The target is the Peptidase M12A domain-containing protein of Caenorhabditis japonica, possibly a single domain of it.

Target sequence: MLPTDRSFEETMGSLIPSFYDFDQINQYYQCYDACQRAYPVAVCANGGVPNPNNCQVCNCPMGYGGDLCDQRPNDCGITLLTSNEWKKQRLTVKFNKKDAEYFTFCTSWIMGPANRSLQVTYEITSESVGQEICSYGCYLGGIEVKYMKDPRMTNDGDCCMNTPLNVTTTVNPLPVILYTDGTTLNYEISYRYI

Starting nanobody binder, numbered sequentially along the chain: QVQLVETGGGLVQAGGSLRLSCAASGSTSSIYAMGWFRQAPGKEREFVATIYWSSGNTYYADSVKGRFTISRDNGKNMVYLQMHSLKPEDTAIYYCAAQRRFGTPFPEDYDYWGQGTQVTVSS

Structure prediction before any mutation:
Amino acid sequence: MLPTDRSFEETMGSLIPSFYDFDQINQYYQCYDACQRAYPVAVCANGGVPNPNNCQVCNCPMGYGGDLCDQRPNDCGITLLTSNEWKKQRLTVKFNKKDAEYFTFCTSWIMGPANRSLQVTYEITSESVGQEICSYGCYLGGIEVKYMKDPRMTNDGDCCMNTPLNVTTTVNPLPVILYTDGTTLNYEISYRYI
Amino acid sequence: QVQLVETGGGLVQAGGSLRLSCAASGSTSSIYAMGWFRQAPGKEREFVATIYWSSGNTYYADSVKGRFTISRDNGKNMVYLQMHSLKPEDTAIYYCAAQRRFGTPFPEDYDYWGQGTQVTVSS
């Protein structure tokens, strides 16, 4: 269902940083080395790296923000604290033309206790006006759950109705990114720790 | 080693206010975040508020959001919990806690704990 070849990336024009945008991630390790002797140097959270032009500030992977990558990005997302029982939350992204790029982003975090895994499932709801938003590469909008341990890796977005996704991950905080280029999207997220 | 000492607990009428203080001593350069937790009789210890040392970011439990404010003193190893509009349900032992590295606001992510200070809210 999800395409994996390079032609997909080239034809779709990437929703969020693609593998090729993450060539900056290869420079990531070089930037960290460049700051090894700097003092003081930032201690970056969540896979962030010191900026070689200002070693006291971090460059952050998508889904993380703040000078030290220890904040949720300053957008319409929210922070969700888990319990051992399933919780539900409706998440919405509404296009805001103030953004200069293609997408409005709402970045939510799911958090749980250390040494526990998080479980997440979601579905696009019938209230979404973009029922036809299901498209190759989700170039009109969608949801990305960043469940991969390496925060520099991106997942393809998910914009199709009735596509069940059950994610179990040790990523914590777990970013859940809703994005849209014009259509208001609604997802119902279910989450817990195990 | 970090030691944490809470002060400011006491008895207060419903609707009243109280300010808790937490002083950190010892190896305080290793503190990443400090927070407040509480435990009512017969209940599990629950998250109240956290402040991250370098960024100043704060997180609050839903039950206290808008009523409680966590803050820190610039240049000092002090964290405060200002509590307003107190309710009988806020009655608990309040604990100060500290993290040595970035973590979540769950108690399992905190490395150091104070002895606690009692807050009692009468109706």

All structures and outcomes are computational predictions, not experimental measurements.

The first mutant is Y32T+F102R. Binder Y32, in CDR1, packs against and hydrogen-bonds to target D70, while F102, in CDR3, lies against target A45, N46, D70, W109 and P173. The pair is predicted to make the binder far less potent than the starting design. No reliable pose emerges. Removing both rings and putting a charge into a largely nonpolar site could explain this, but the two effects cannot be separated.

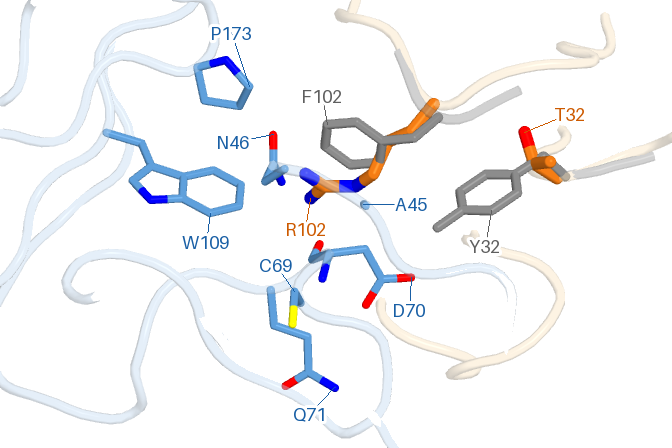
Y32T+F102R overlaid on the earlier pose near target A45, D70 and W109, with old side chains gray, new ones orange and target residues blue. Here and below, any dashes link polar atoms that lie close in one sampled model; the text follows the consensus of the predictions, so the two can differ.

The starting design remains the working design for P105Y+D109Y, both in CDR3. Binder P105 contacts target L81 and M111, and D109 rests on target A114 and hydrogen-bonds to its backbone. These substitutions make predicted binding much weaker. The mutant cannot be placed with confidence, perhaps because the tyrosines crowd the interface or the loop needs proline's rigidity.

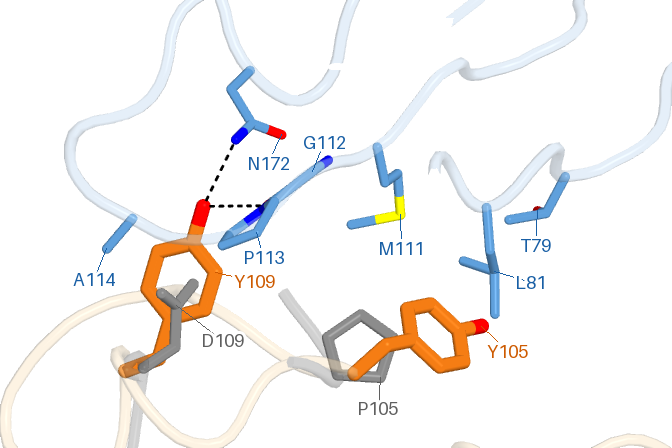
P105Y+D109Y with target L81, M111, P113 and A114.

S55D+P105E alters binder S55, a CDR2 residue that only grazes target D70 and Q71, and the proline that meets target L81 and M111. The binder ends up binding far worse in the prediction. Its pose is undetermined. Either new carboxylate could be unfavorable, one being near the acidic D70 and the other near hydrophobic side chains.

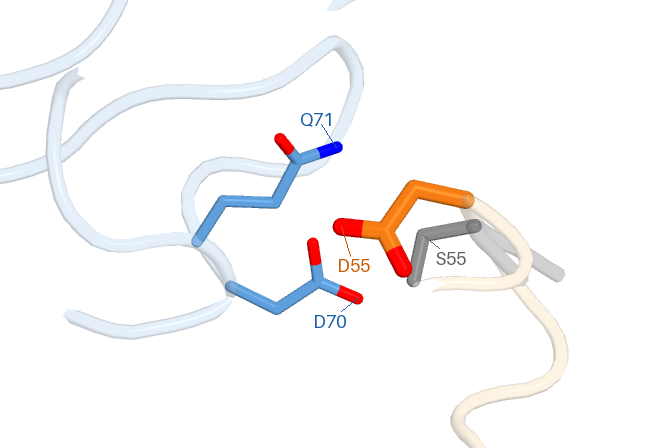
S55D overlaid on the earlier pose beside target D70 and Q71.

F102L changes only the binder ring that lies against target A45, N46, D70, W109 and P173. The mutant shows a loss in computed affinity. The pose shifts, leaving L102 just brushing target A114. Binder D62 gains a salt bridge to target R72 and hydrogen bonds to T79, but the hydrogen bond from binder Y32 to target D70 is lost, as is packing by binder F47 and Y59 on target L81 and T79. Hydrophobicity alone seems insufficient at position 102.

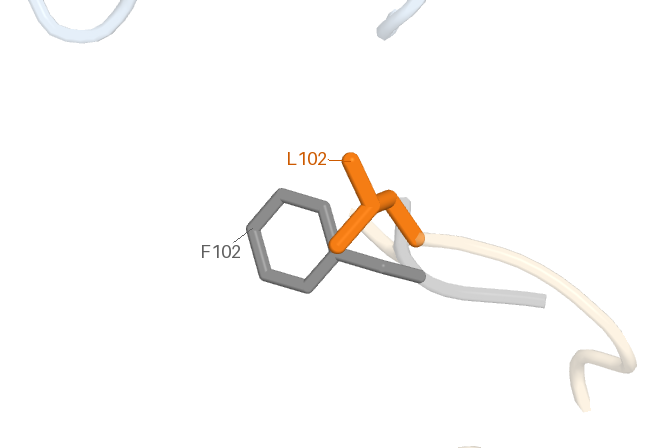
F102L, with the old binder overlaid on the new pose and no target residue near enough to draw.

Y32V replaces the CDR1 tyrosine that packs on and hydrogen-bonds to target D70. This substitution greatly weakens modelled binding. No dependable pose is found. Valine is short and has no side-chain hydrogen-bond donor, so it probably cannot reproduce either interaction.

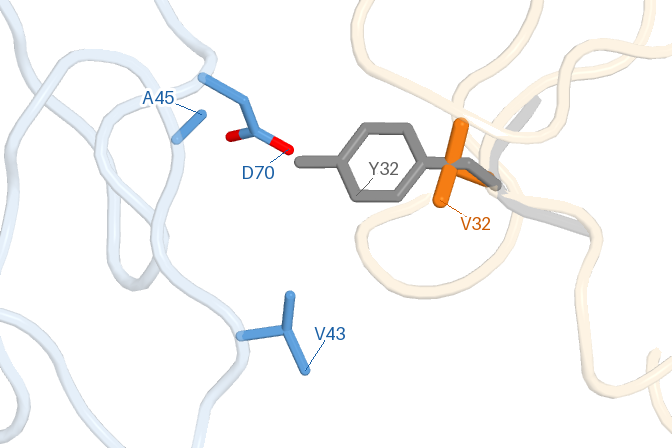
Y32V overlaid on the earlier pose near target V43, A45 and D70.

Y32W+P105R, still on the starting design, replaces the binder tyrosine at target D70 and the proline at target L81 and M111. The pair is expected to render the binder far less potent. Again the pose is uncertain. Arginine is a poor chemical match for that hydrophobic surface, although this mutant alone cannot assign the loss to either substitution.

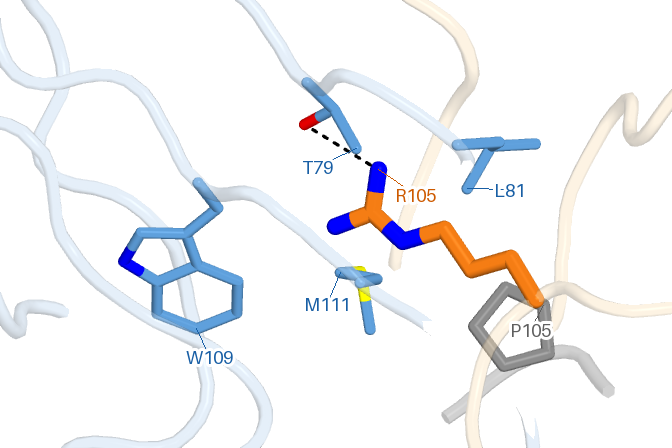
P105R with target T79, L81, W109 and M111.

T104G removes a CDR3 side chain from a residue that packs on target M111 and hydrogen-bonds to the backbone of target G112. It makes predicted binding stronger and is carried into the working design. G104 has little contact with M111, but binder F102 now packs there, while the contacts of binder F47 with target L81 and of P105 with M111 disappear. Glycine may supply the room or backbone freedom that lets the phenylalanine settle more fully.

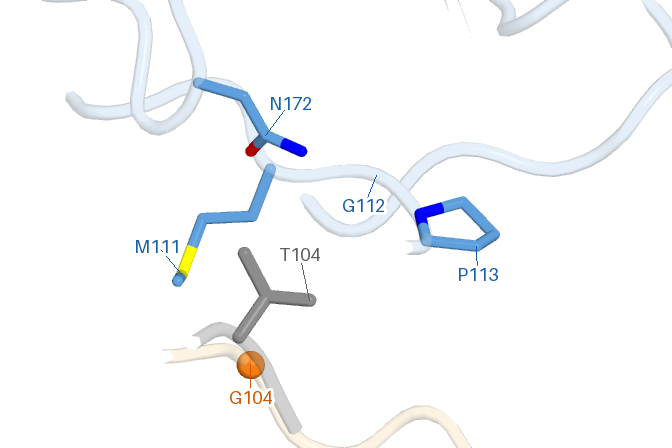
T104G with target M111, G112, P113 and N172.

F102L is next tested on the T104G background, where the ring contacts target A45, D70, W109, M111 and P173. The binder ends up with worse predicted binding than the working design. The pose moves again, and L102 makes only glancing contact with target A114. A new salt bridge from binder E108 to target R116 does not compensate, which supports the view that the ring anchors the pose.

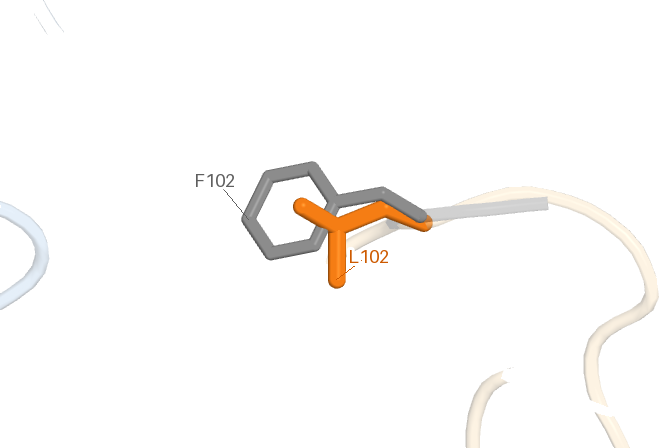
F102L on the T104G background, with the old binder overlaid on the new pose and no target residue within drawing range.

Y52R+F106Y changes binder Y52, a CDR2 residue with no consistent target contact, and F106, which spans target L81, M111, G112 and P113 from CDR3. Computed affinity is essentially unchanged, and the pair is not retained. R52 only skims target D70. Y106 still packs on M111, G112 and P113, and trades the L81 contact for hydrogen bonds to the target T82 side chain and the T82 and M111 backbones. These bonds may merely repay the cost of taking a hydroxyl out of water, or the substitutions may offset each other.

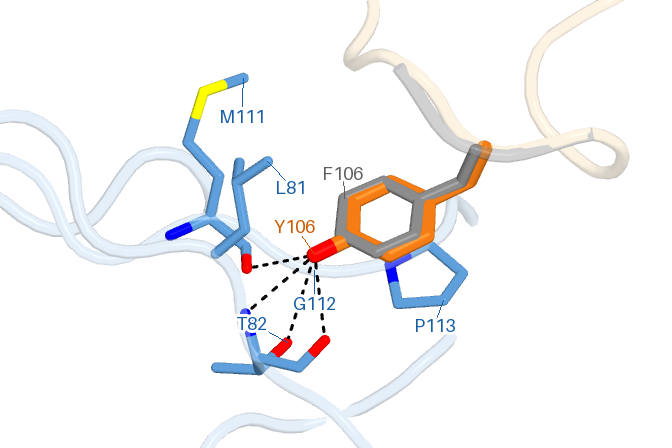
F106Y with target L81, T82, M111, G112 and P113.

Y32W is introduced alone into the working design, where binder Y32 now makes only marginal contact with target V43. It strengthens modelled binding and is kept alongside T104G. W32 packs on target V43, A45 and D70 and hydrogen-bonds to D70. The larger ring probably reaches surface that tyrosine misses while still offering a donor. This points to P105R as the liability in the earlier pair, though the backgrounds differ.

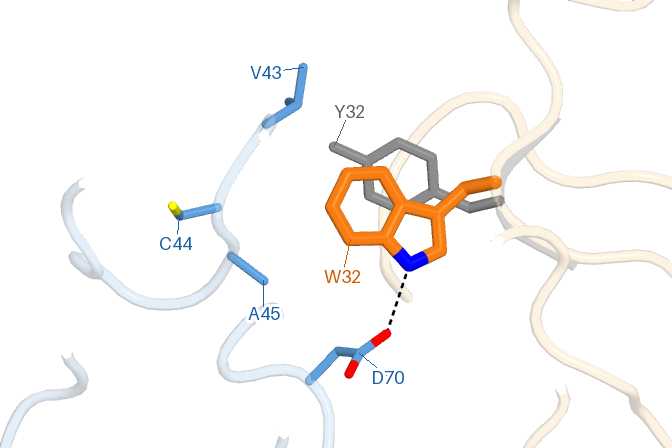
Y32W with target V43, C44, A45 and D70.

N57E+P107E replaces binder N57 in CDR2, which packs on and hydrogen-bonds to target Q71, and P107 in CDR3, which has no stable target contact. The pair is predicted to make the binder more potent, and both substitutions join the working design. Neither glutamate touches the target consistently, but binder S55 now packs on target Q71 and binder D109 on target P113. The contacts do not clearly explain the gain, and neither substitution can be credited alone.

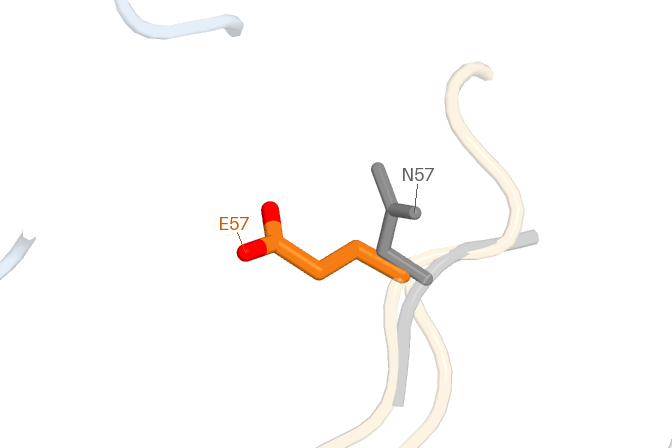
N57E, with the old binder overlaid on the new pose and no target residue close enough to show.

F102Y+D109G alters two CDR3 positions. Binder F102 contacts target A45, N46, D70, W109, M111 and P173, while D109 lies against target P113 and A114 and hydrogen-bonds to the A114 backbone. The pair makes computed binding much weaker. No trustworthy pose results. The added hydroxyl may not fit the site, or glycine may loosen the loop's hold on A114.

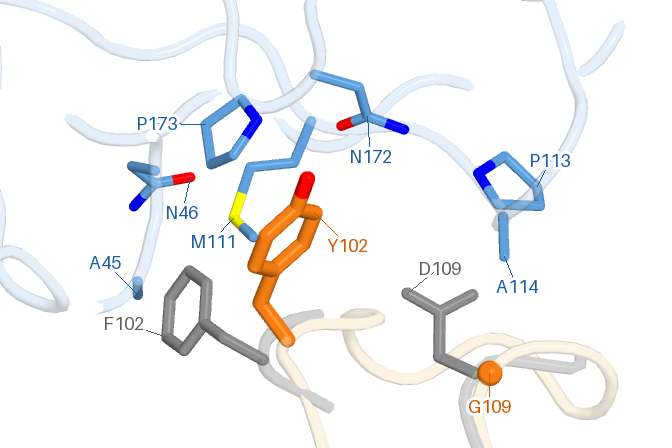
F102Y+D109G overlaid on the earlier pose near target A45, M111, P113, A114 and P173.

W32Q+D109N replaces binder W32, which by now covers target V43, C44, A45, L68 and D70, and the aspartate at target P113 and A114. The binder is predicted to end up binding far worse. Q32 hydrogen-bonds to D70 but lacks the ring's packing. N109 keeps the P113 contact and bonds to the target G112 and A114 backbones. Binder S54 gains a hydrogen bond to target Q71, whereas S55 leaves Q71 and F102 leaves A45 and D70. Lost packing probably outweighs the polar gains, although D109N may contribute.

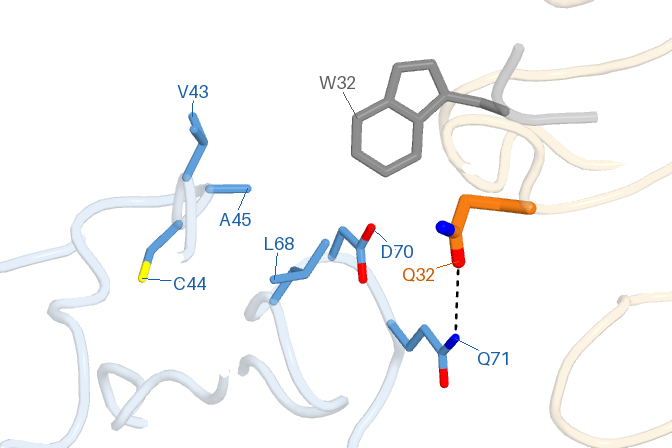
W32Q with target V43, C44, A45, L68 and D70.

F102I puts a branched aliphatic side chain in place of the binder ring that meets target A45, N46, D70, W109, M111 and P173. The mutant shows a large loss in predicted affinity. I102 retains only D70, W109 and P173, and binder W32 also loses target V43, C44 and A45. As with leucine, the disruption extends beyond the substituted position, suggesting that the flat ring helps position the rest of the binder.

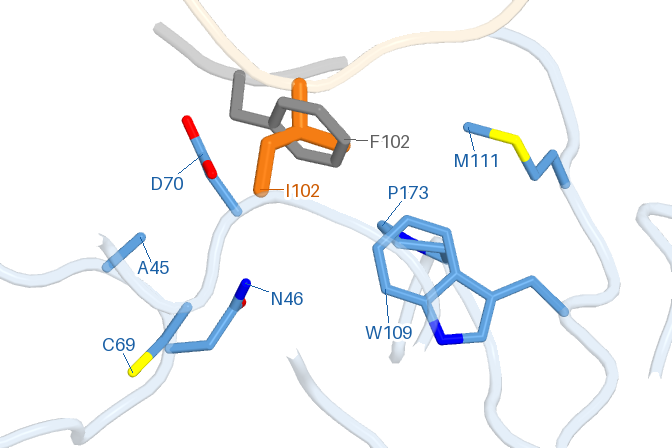
F102I with target A45, N46, D70, W109, M111 and P173.

P105T+F106I changes adjacent CDR3 residues: binder P105 contacts target L81, and F106 contacts target L81, M111, G112 and P113. The pair greatly weakens modelled binding. The binder adopts a different pose, with T105 grazing target Y193 and I106 packing on target R116. Losing the proline's rigidity, the broad ring or both probably releases the loop from its hydrophobic patch.

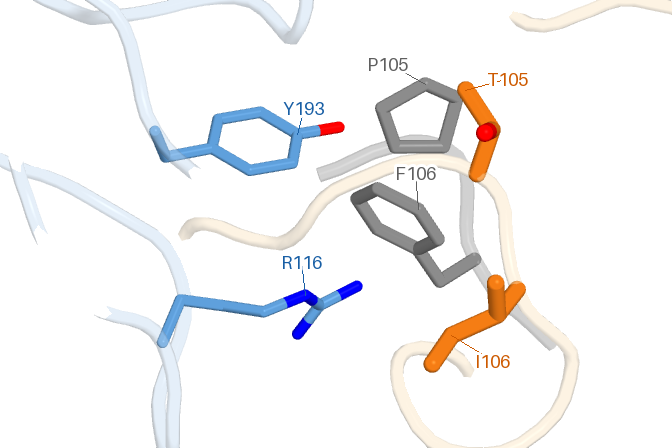
P105T+F106I, with the old binder overlaid on the new pose, near target R116 and Y193.

The best design is Y32W+N57E+T104G+P107E, which has a confidently modelled interface and is predicted to bind far better than the starting nanobody.

Final sequence: QVQLVETGGGLVQAGGSLRLSCAASGSTSSIWAMGWFRQAPGKEREFVATIYWSSGETYYADSVKGRFTISRDNGKNMVYLQMHSLKPEDTAIYYCAAQRRFGGPFEEDYDYWGQGTQVTVSS

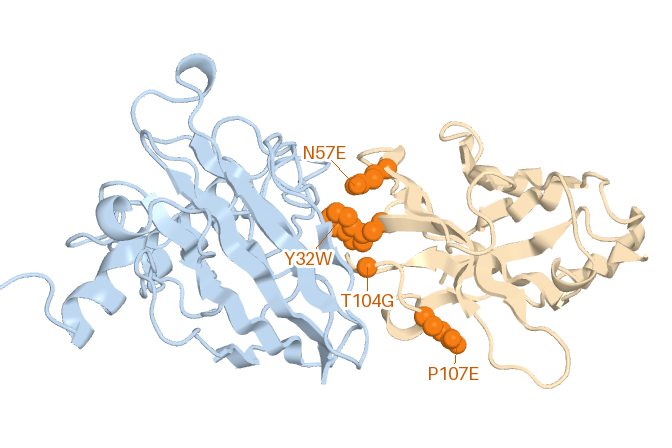
The final complex, with the target pale blue, the binder pale orange and side chains that differ from the start shown as orange spheres.

The predictions favor an interface built on aromatic packing at binder positions 32, 102 and 106. Tryptophan at 32 covers target V43, C44, A45, L68 and D70, and phenylalanine at 102 meets target A45, N46, D70, W109, M111 and P173. Position 106 lies across target L81 and M111 to P113 as phenylalanine, and tyrosine appears tolerated there when paired with Y52R.

Around these rings, the predictions favor glycine at binder position 104 and the glutamate pair at 57 and 107. They also support keeping binder P105 against target L81 and D109 against target P113 and A114, although both were only ever replaced alongside another substitution. Binder S54, S55, Y59 and E108 add contacts with target D70, Q71, L81 and P113, respectively.

The changes to avoid are smaller, nonaromatic residues at binder position 32, aliphatic residues at 102 and, less certainly, charge at 102 or 105. In these models, extra hydrogen bonds and salt bridges do not make up for lost ring packing.